# Antibody contacts with tRNA-specific adenosine deaminase

The target is tRNA-specific adenosine deaminase from Hyphomicrobiales: MELAMEEAIKAQGAGEVPIGALVVHKDGEVISRAYNLTKTTYDPSAHAEINALRIATSKIENNILKDYDLYVTLEPCLMCTVAITNARIRRLYFGAYANQQNEFTSSESARYLSSQECNHRPDIYGGILEIQNRELIKSFFQSKREG

The starting antibody Fv, with each chain numbered sequentially, is: VH: EVQLVQSGPELKKPGASVKVSCKASGYTFTLFPINWVRQAPGQGLEWMGWIIIILDKPTYADDFKGRFVFSLDTSVSTAYLQISSLKAEDTAVYYCERRNWDSNWGQGTLVTVSS VL: DIQVTQSPSSLSASVGDRVTITCITSTDTLGVLNWYQQKPGKVPKLLISGARNLQPGVPSRFSGSGSGTDFTLTISSLQPEDVATYYCLQFFELPFTFGQGTKVEIK

A model of the two together, with the target as the first chain:
Amino acid sequence: MELAMEEAIKAQGAGEVPIGALVVHKDGEVISRAYNLTKTTYDPSAHAEINALRIATSKIENNILKDYDLYVTLEPCLMCTVAITNARIRRLYFGAYANQQNEFTSSESARYLSSQECNHRPDIYGGILEIQNRELIKSFFQSKREG
Amino acid sequence: EVQLVQSGPELKKPGASVKVSCKASGYTFTLFPINWVRQAPGQGLEWMGWIIIILDKPTYADDFKGRFVFSLDTSVSTAYLQISSLKAEDTAVYYCERRNWDSNWGQGTLVTVSS
Amino acid sequence: DIQVTQSPSSLSASVGDRVTITCITSTDTLGVLNWYQQKPGKVPKLLISGARNLQPGVPSRFSGSGSGTDFTLTISSLQPEDVATYYCLQFFELPFTFGQGTKVEIK
């Protein structure tokens, strides 16, 4: 998780929502590192998770990441959750929860993962360095206007 | 308002050490890294590295690995740059910087190393 | 490491001239590049973030453009107060790197 936070801080420096992600082989090798670039690239899908998945699949020349875990500093949105399942990610680790209730089970992502549309479900672990990750996200919204 | 206030100018002999301070105010110190930037007289800006305060983790550019050490005292919202075994080539203005959607610079600290 | 090559190293222009400064990076930086102004005897000041976003309070005669590896800072009508050294910084990947700087003078 600390390496994902380093990526989030790169996003912060770029004026992006400070979200970072890693794809890590089950043996511990970090295959990709990425951060949020939606404003910088004019691409609303350029989330940290999506960027990390793209780099990882390109490196191994395979669209399937079944032996890989994804770390992300913020609970993934529905778009990223679907992408994570499409890539067959083994385990999802996330930092801050998307809501103040700190519960993943009531999210749109959780509903998708329980649905018949979902054909792959990673093991999911949330709340890792949650306070630090949440404070980093809040710092972005406390920053004044982007120019 | 965000402010970075650096310690005053230093005059040192070769072989000595110096410790430059950068005191931050007007924001939550732990949430933003501090960058260190060097500018030798008449020369351009050089990124020396940064310290991620939340992780207490410095990263140095290659030319600054060794004699240059970044450190923190979070109780007083202060970052430090220590330079050991000073050389004449270390004569420069040293800046601290906090970067976000904006960029806040300290006023700079002139370190002069003369034999 | 990402190399950043800035050109020209210096230029001299008349008041009202269009001035163009270029940064070329060795690798695609996805637009994660800033432009700074440093007036003589002053601390650096951020002018343009993310290649093209003009900072509050910066005159509209300044603009940034470019993508991939080629980035341009333009001053549409040079003014006497624009005498400074201009730097680009890539901060897409560590270590971050400044361009060498471009000194702008009035003649």

All structures and outcomes here are computed, and none comes from a measurement.

## The heavy and light contact loops

Trial 1 puts leucine in place of heavy Ile54, lysine in place of light Arg52 and tryptophan in place of light Phe92. In terms of predicted binding, this is a step backward from the starting design, which remains the reference, the best design so far. Originally, heavy Ile54 rests against target Gln132, light Arg52 hydrogen-bonds to target Tyr42 and the Thr40 backbone, and light Phe92 lies against target Tyr35. The variant cannot be placed reliably, but lysine may fail to reproduce arginine's bridging hydrogen bonds.

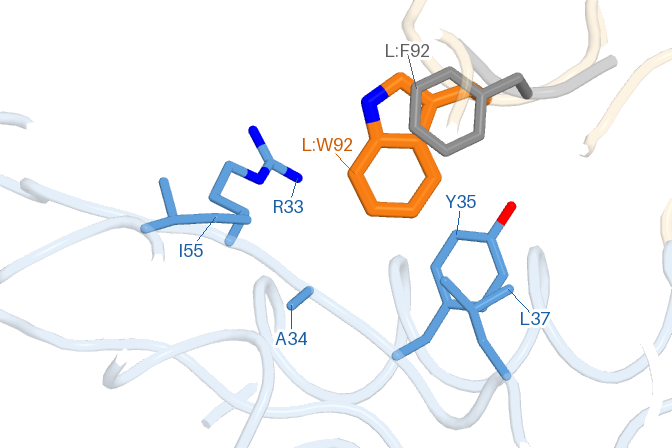
Tryptophan (orange) in place of light Phe92 (gray), with target residues including Tyr35 and Leu37 (blue). Each close-up shows one of several predicted models, with close polar atoms joined by dashes; some don't hold up in repeat predictions, and the text doesn't count them.

Trial 2 puts threonine in place of heavy Leu31, tyrosine in place of heavy Lys57 and aspartate in place of heavy Trp101. Put simply, the binder is expected to stick far less tightly than the reference. The swaps remove side chains that touch target Glu135, Ser139, Ser143 and Lys144, along with a salt bridge to target Glu6. The new contacts are uncertain, although uncharged tyrosine cannot replace that bridge.

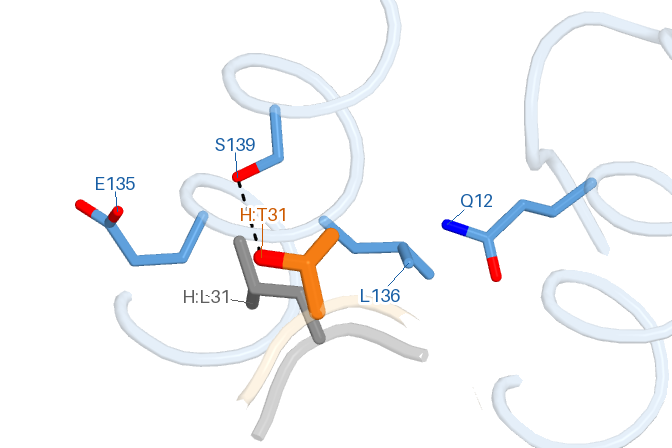
Threonine in place of heavy Leu31, with target Gln12, Glu135 and Ser139.

Trial 3 puts leucine in place of heavy Phe32, lysine in place of light Arg52 and isoleucine in place of light Phe91. This set is predicted to underperform the reference by a wide margin. In the reference, heavy Phe32 meets target Gln12 and Ser139, while light Phe91 covers target Gly13 and Ala14. Such small residues leave a shallow surface that may suit a flat ring, but the variant yields no dependable structure for comparison.

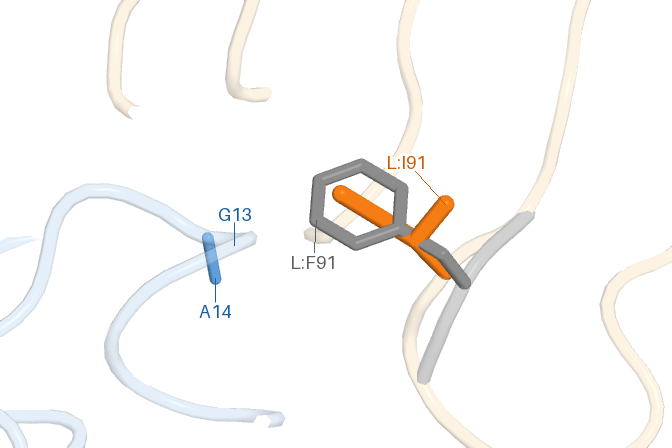
Isoleucine in place of light Phe91, with target Gly13 and Ala14.

Trial 4 puts arginine in place of heavy Leu55 and valine in place of light Phe91. The computed effect on binding, judged against the reference, is a large reduction. Heavy Leu55 sits against target Glu2 and Met5, where arginine might suit the acid but serve methionine poorly. Valine may also cover too little of target Gly13 and Ala14. With the variant's position unresolved, both ideas remain inferences.

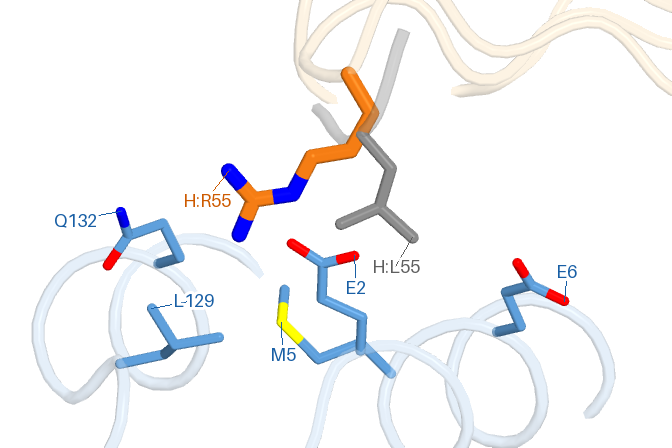
Arginine in place of heavy Leu55, with target Glu2, Met5 and Glu6.

Trial 5 puts valine in place of heavy Ile54, leucine in place of light Gly31 and tyrosine in place of light Phe92. In terms of modelled binding, this is a step backward, so the starting design is still the reference. No trustworthy complex emerges. Valine may fall short of target Gln132, or leucine may crowd target Thr40, which the glycine only brushes.

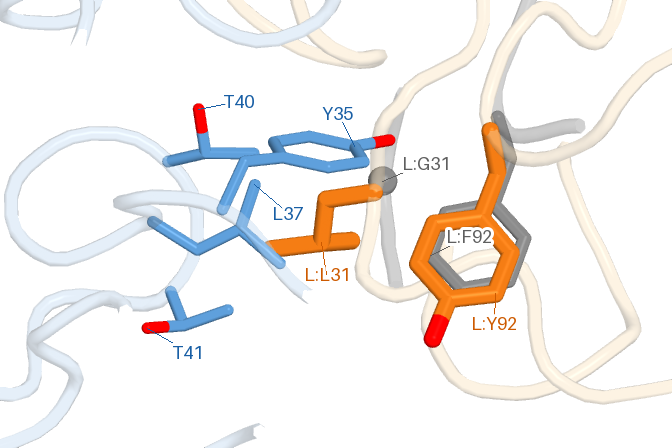
Tyrosine in place of light Phe92 and leucine in place of light Gly31, with target Tyr35, Leu37 and Thr40.

## The CDR3 loops and their neighbors

Trial 6 puts lysine in place of heavy Asp102 and tyrosine in place of light Phe96. The pair is predicted to make the binder stick more tightly, and both swaps enter the reference. Neither old residue holds a steady contact, whereas the lysine grazes target Gly147 and the tyrosine grazes target Lys10. Such faint contacts do not explain the gain.

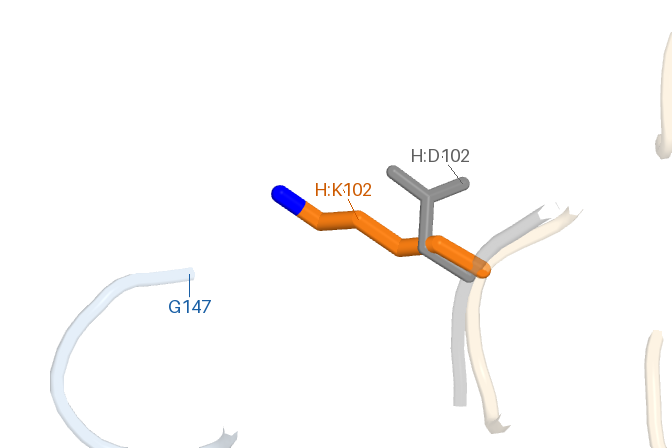
Lysine in place of heavy Asp102, with target Gly147.

Trial 7 puts isoleucine in place of light Phe91 and tryptophan in place of light Glu93. As computed, this set falls far short of the new reference. Light Glu93 has no lasting contact to lose, and the variant's placement is uncertain. Suspicion again falls on a β-branched residue replacing the ring over target Gly13 and Ala14, though tryptophan's bulk could also matter.

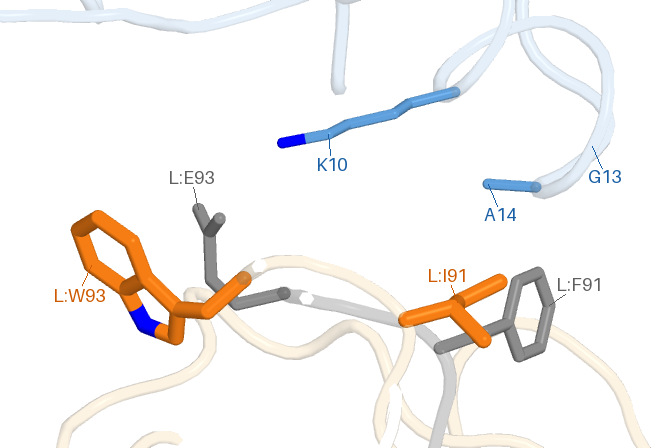
Isoleucine in place of light Phe91 and tryptophan in place of light Glu93, with target Lys10, Gly13 and Ala14.

Trial 8 puts glutamine in place of heavy Trp101, aspartate in place of heavy Lys102 and asparagine in place of light Leu30. The predicted effect on binding is roughly neutral, and the reference stands. Tryptophan leans on target Phe140, Ser143 and Lys144, which glutamine merely skims, and aspartate loses the faint touch on target Gly147. Asparagine keeps contact with target Leu37 and adds Thr41. Either the large ring is dispensable or the other swaps offset its loss.

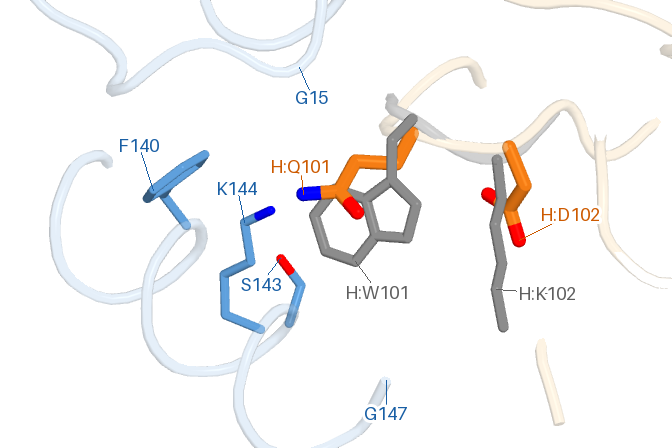
Glutamine in place of heavy Trp101 and aspartate in place of heavy Lys102, with target Phe140, Ser143, Lys144 and Gly147.

Trial 9 puts tyrosine in place of heavy Phe32, alanine in place of heavy Pro33 and glutamate in place of heavy Trp101. In terms of predicted binding, this is an improvement, and all three swaps join the reference. Tyrosine preserves the contact with target Gln12, while alanine loosens that with target Ile9. Glutamate trades tryptophan's packing for a salt bridge to target Lys144. Elsewhere, heavy Trp50 gains contact with target Lys10, and heavy Arg99 with target Gly13. The charge pair plausibly helps, but its contribution is not isolated.

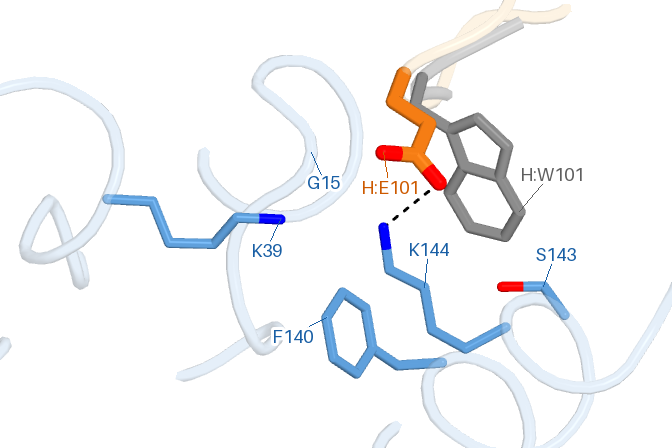
Glutamate in place of heavy Trp101, with target Phe140, Ser143 and Lys144.

Trial 10 puts serine in place of heavy Asn100 and aspartate in place of heavy Lys102. Put simply, the binder is expected to stick less tightly than the reference. Asparagine fits against target Gln12, whereas the shorter serine only brushes target Gln12, Gly13 and Gly15. Light Phe92 also loses its packing against target Tyr35. Neither residue at heavy position 102 contacts the target steadily, so serine is the likelier cause, although the charge reversal may contribute.

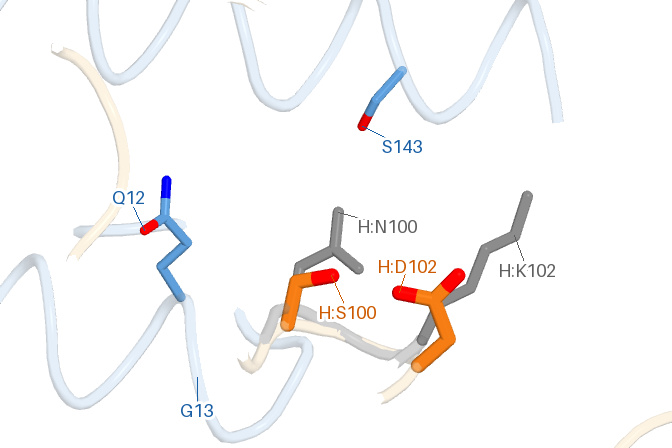
Serine in place of heavy Asn100 and aspartate in place of heavy Lys102, with target Gln12, Gly13 and Ser143.

## The target's helices and adjoining strand

Trial 11 puts histidine in place of heavy Leu31, tryptophan in place of heavy Tyr32 and threonine in place of heavy Ile54. This set is predicted to underperform the reference greatly. The old residues at heavy positions 31 and 32 engage target Gln12 through a backbone hydrogen bond and packing, respectively, while heavy Ile54 meets target Met5 and Gln132. Added polarity or a larger ring may disturb this fit, but no reliable complex shows how.

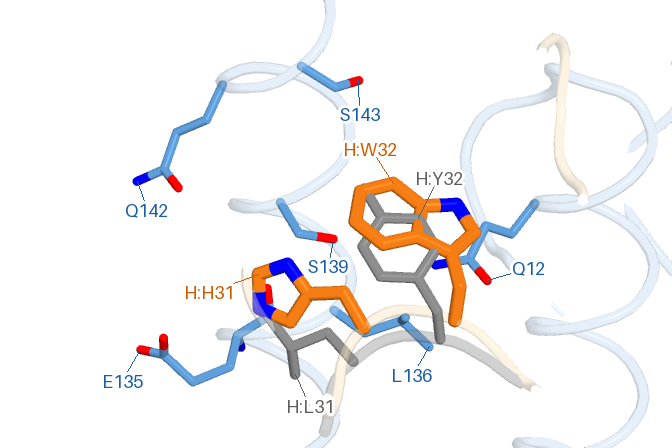
Histidine in place of heavy Leu31 and tryptophan in place of heavy Tyr32, overlaid on the earlier design's pose, with target Gln12, Glu135 and Ser139.

Trial 12 puts asparagine in place of heavy Tyr32, isoleucine in place of heavy Trp50 and tryptophan in place of light Leu94. The modelled effect on binding, judged against the reference, is a large reduction. Asparagine scarcely reaches target Gln12, and isoleucine gives up the contacts with target Ile9 and Lys10. Heavy Ile54 and Leu55 also lose target Met5 and Glu2, respectively. The new tryptophan keeps target Lys10 and adds Glu6, heavy Arg99 hydrogen-bonds to the target Gly13 backbone, and heavy Glu101 meets target Gly15. These gains apparently cannot repay the packing lost along the helix.

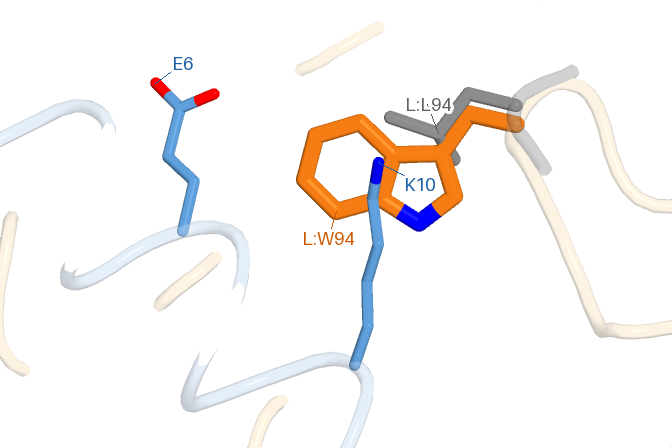
Tryptophan in place of light Leu94, with target Glu6 and Lys10.

Trial 13 puts asparagine in place of light Leu30, leucine in place of light Phe91 and tyrosine in place of light Phe92. In terms of predicted binding, this is neither a clear gain nor a loss, and the reference stands. Asparagine retains faint contacts with target Leu37, Thr40 and Thr41, and tyrosine keeps both the packing and the backbone hydrogen bond with target Tyr35. The new leucine only grazes target Gly13 and Tyr35. A ring at light position 91 thus seems optional, and any penalty from isoleucine or valine may instead reflect branching near the backbone.

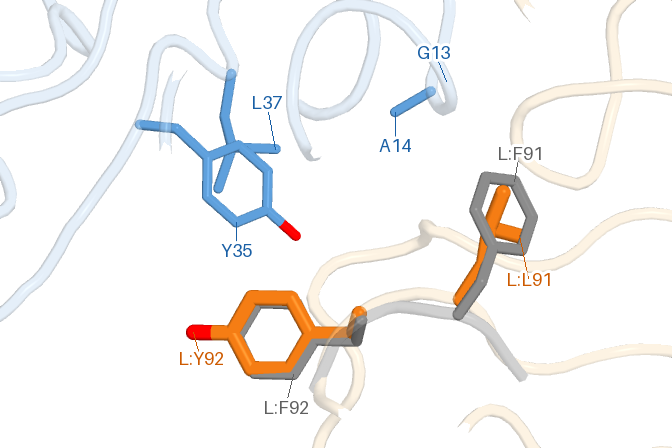
Tyrosine in place of light Phe92 and leucine in place of light Phe91, with target Gly13, Ala14 and Tyr35.

Trial 14 puts valine in place of heavy Ile52, isoleucine in place of heavy Glu101 and leucine in place of light Phe92. The binder is expected to stick far less tightly than the reference. The swaps shorten a side chain against target Glu6 and Ile9, remove the charge paired with target Lys144 and take away the ring beside target Tyr35. Any could matter, and the new contacts cannot be assigned with confidence.

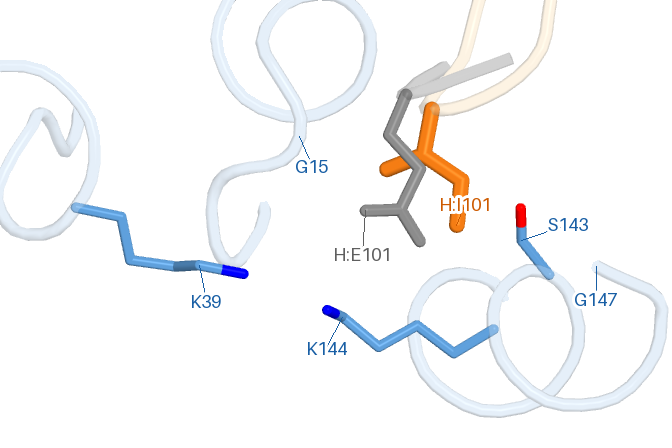
Isoleucine in place of heavy Glu101, with target Ser143 and Lys144.

## The whole interface

The best design overall comes from trial 9 and carries heavy Tyr32, Ala33, Glu101 and Lys102 with light Tyr96. It is predicted to bind far better than the start, with moderate confidence in the modelled interface.

Its sequence is: VH: EVQLVQSGPELKKPGASVKVSCKASGYTFTLYAINWVRQAPGQGLEWMGWIIIILDKPTYADDFKGRFVFSLDTSVSTAYLQISSLKAEDTAVYYCERRNEKSNWGQGTLVTVSS VL: DIQVTQSPSSLSASVGDRVTITCITSTDTLGVLNWYQQKPGKVPKLLISGARNLQPGVPSRFSGSGSGTDFTLTISSLQPEDVATYYCLQFFELPYTFGQGTKVEIK

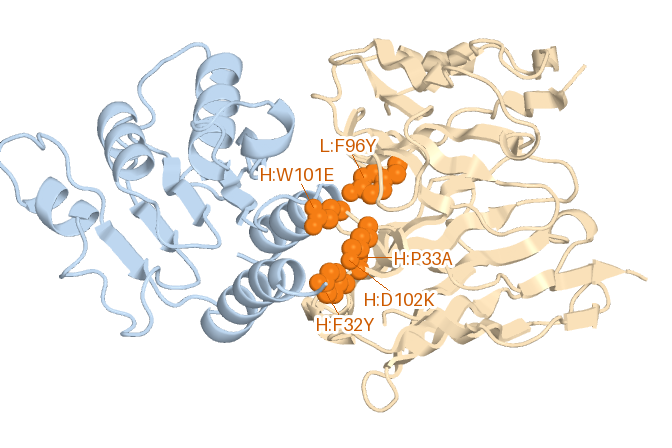
The final complex, with the target pale blue, the binder pale orange and side chains that differ from the start as orange spheres.

Because every trial combines swaps, preferences at single positions are inferences. The predictions favor hydrophobic cover along the target's first helix: heavy Trp50 and Ile52 over target Ile9, heavy Ile54 and Leu55 over target Met5, and light Leu94 against target Lys10. Around target Gln12, they favor heavy Leu31, Asn100 and a phenylalanine or tyrosine at heavy position 32.

Polar contacts complete the favored arrangement, pairing heavy Lys57 with target Glu6, heavy Glu101 with target Lys144 and light Arg52 with target Tyr42. The light chain accommodates phenylalanine or leucine at position 91, near target Gly13, and phenylalanine or tyrosine at position 92, beside target Tyr35. The predictions disfavor combinations that put isoleucine or valine at light position 91, remove the salt bridges, or make the helix-facing hydrophobic residues of CDR-H2 smaller or more polar.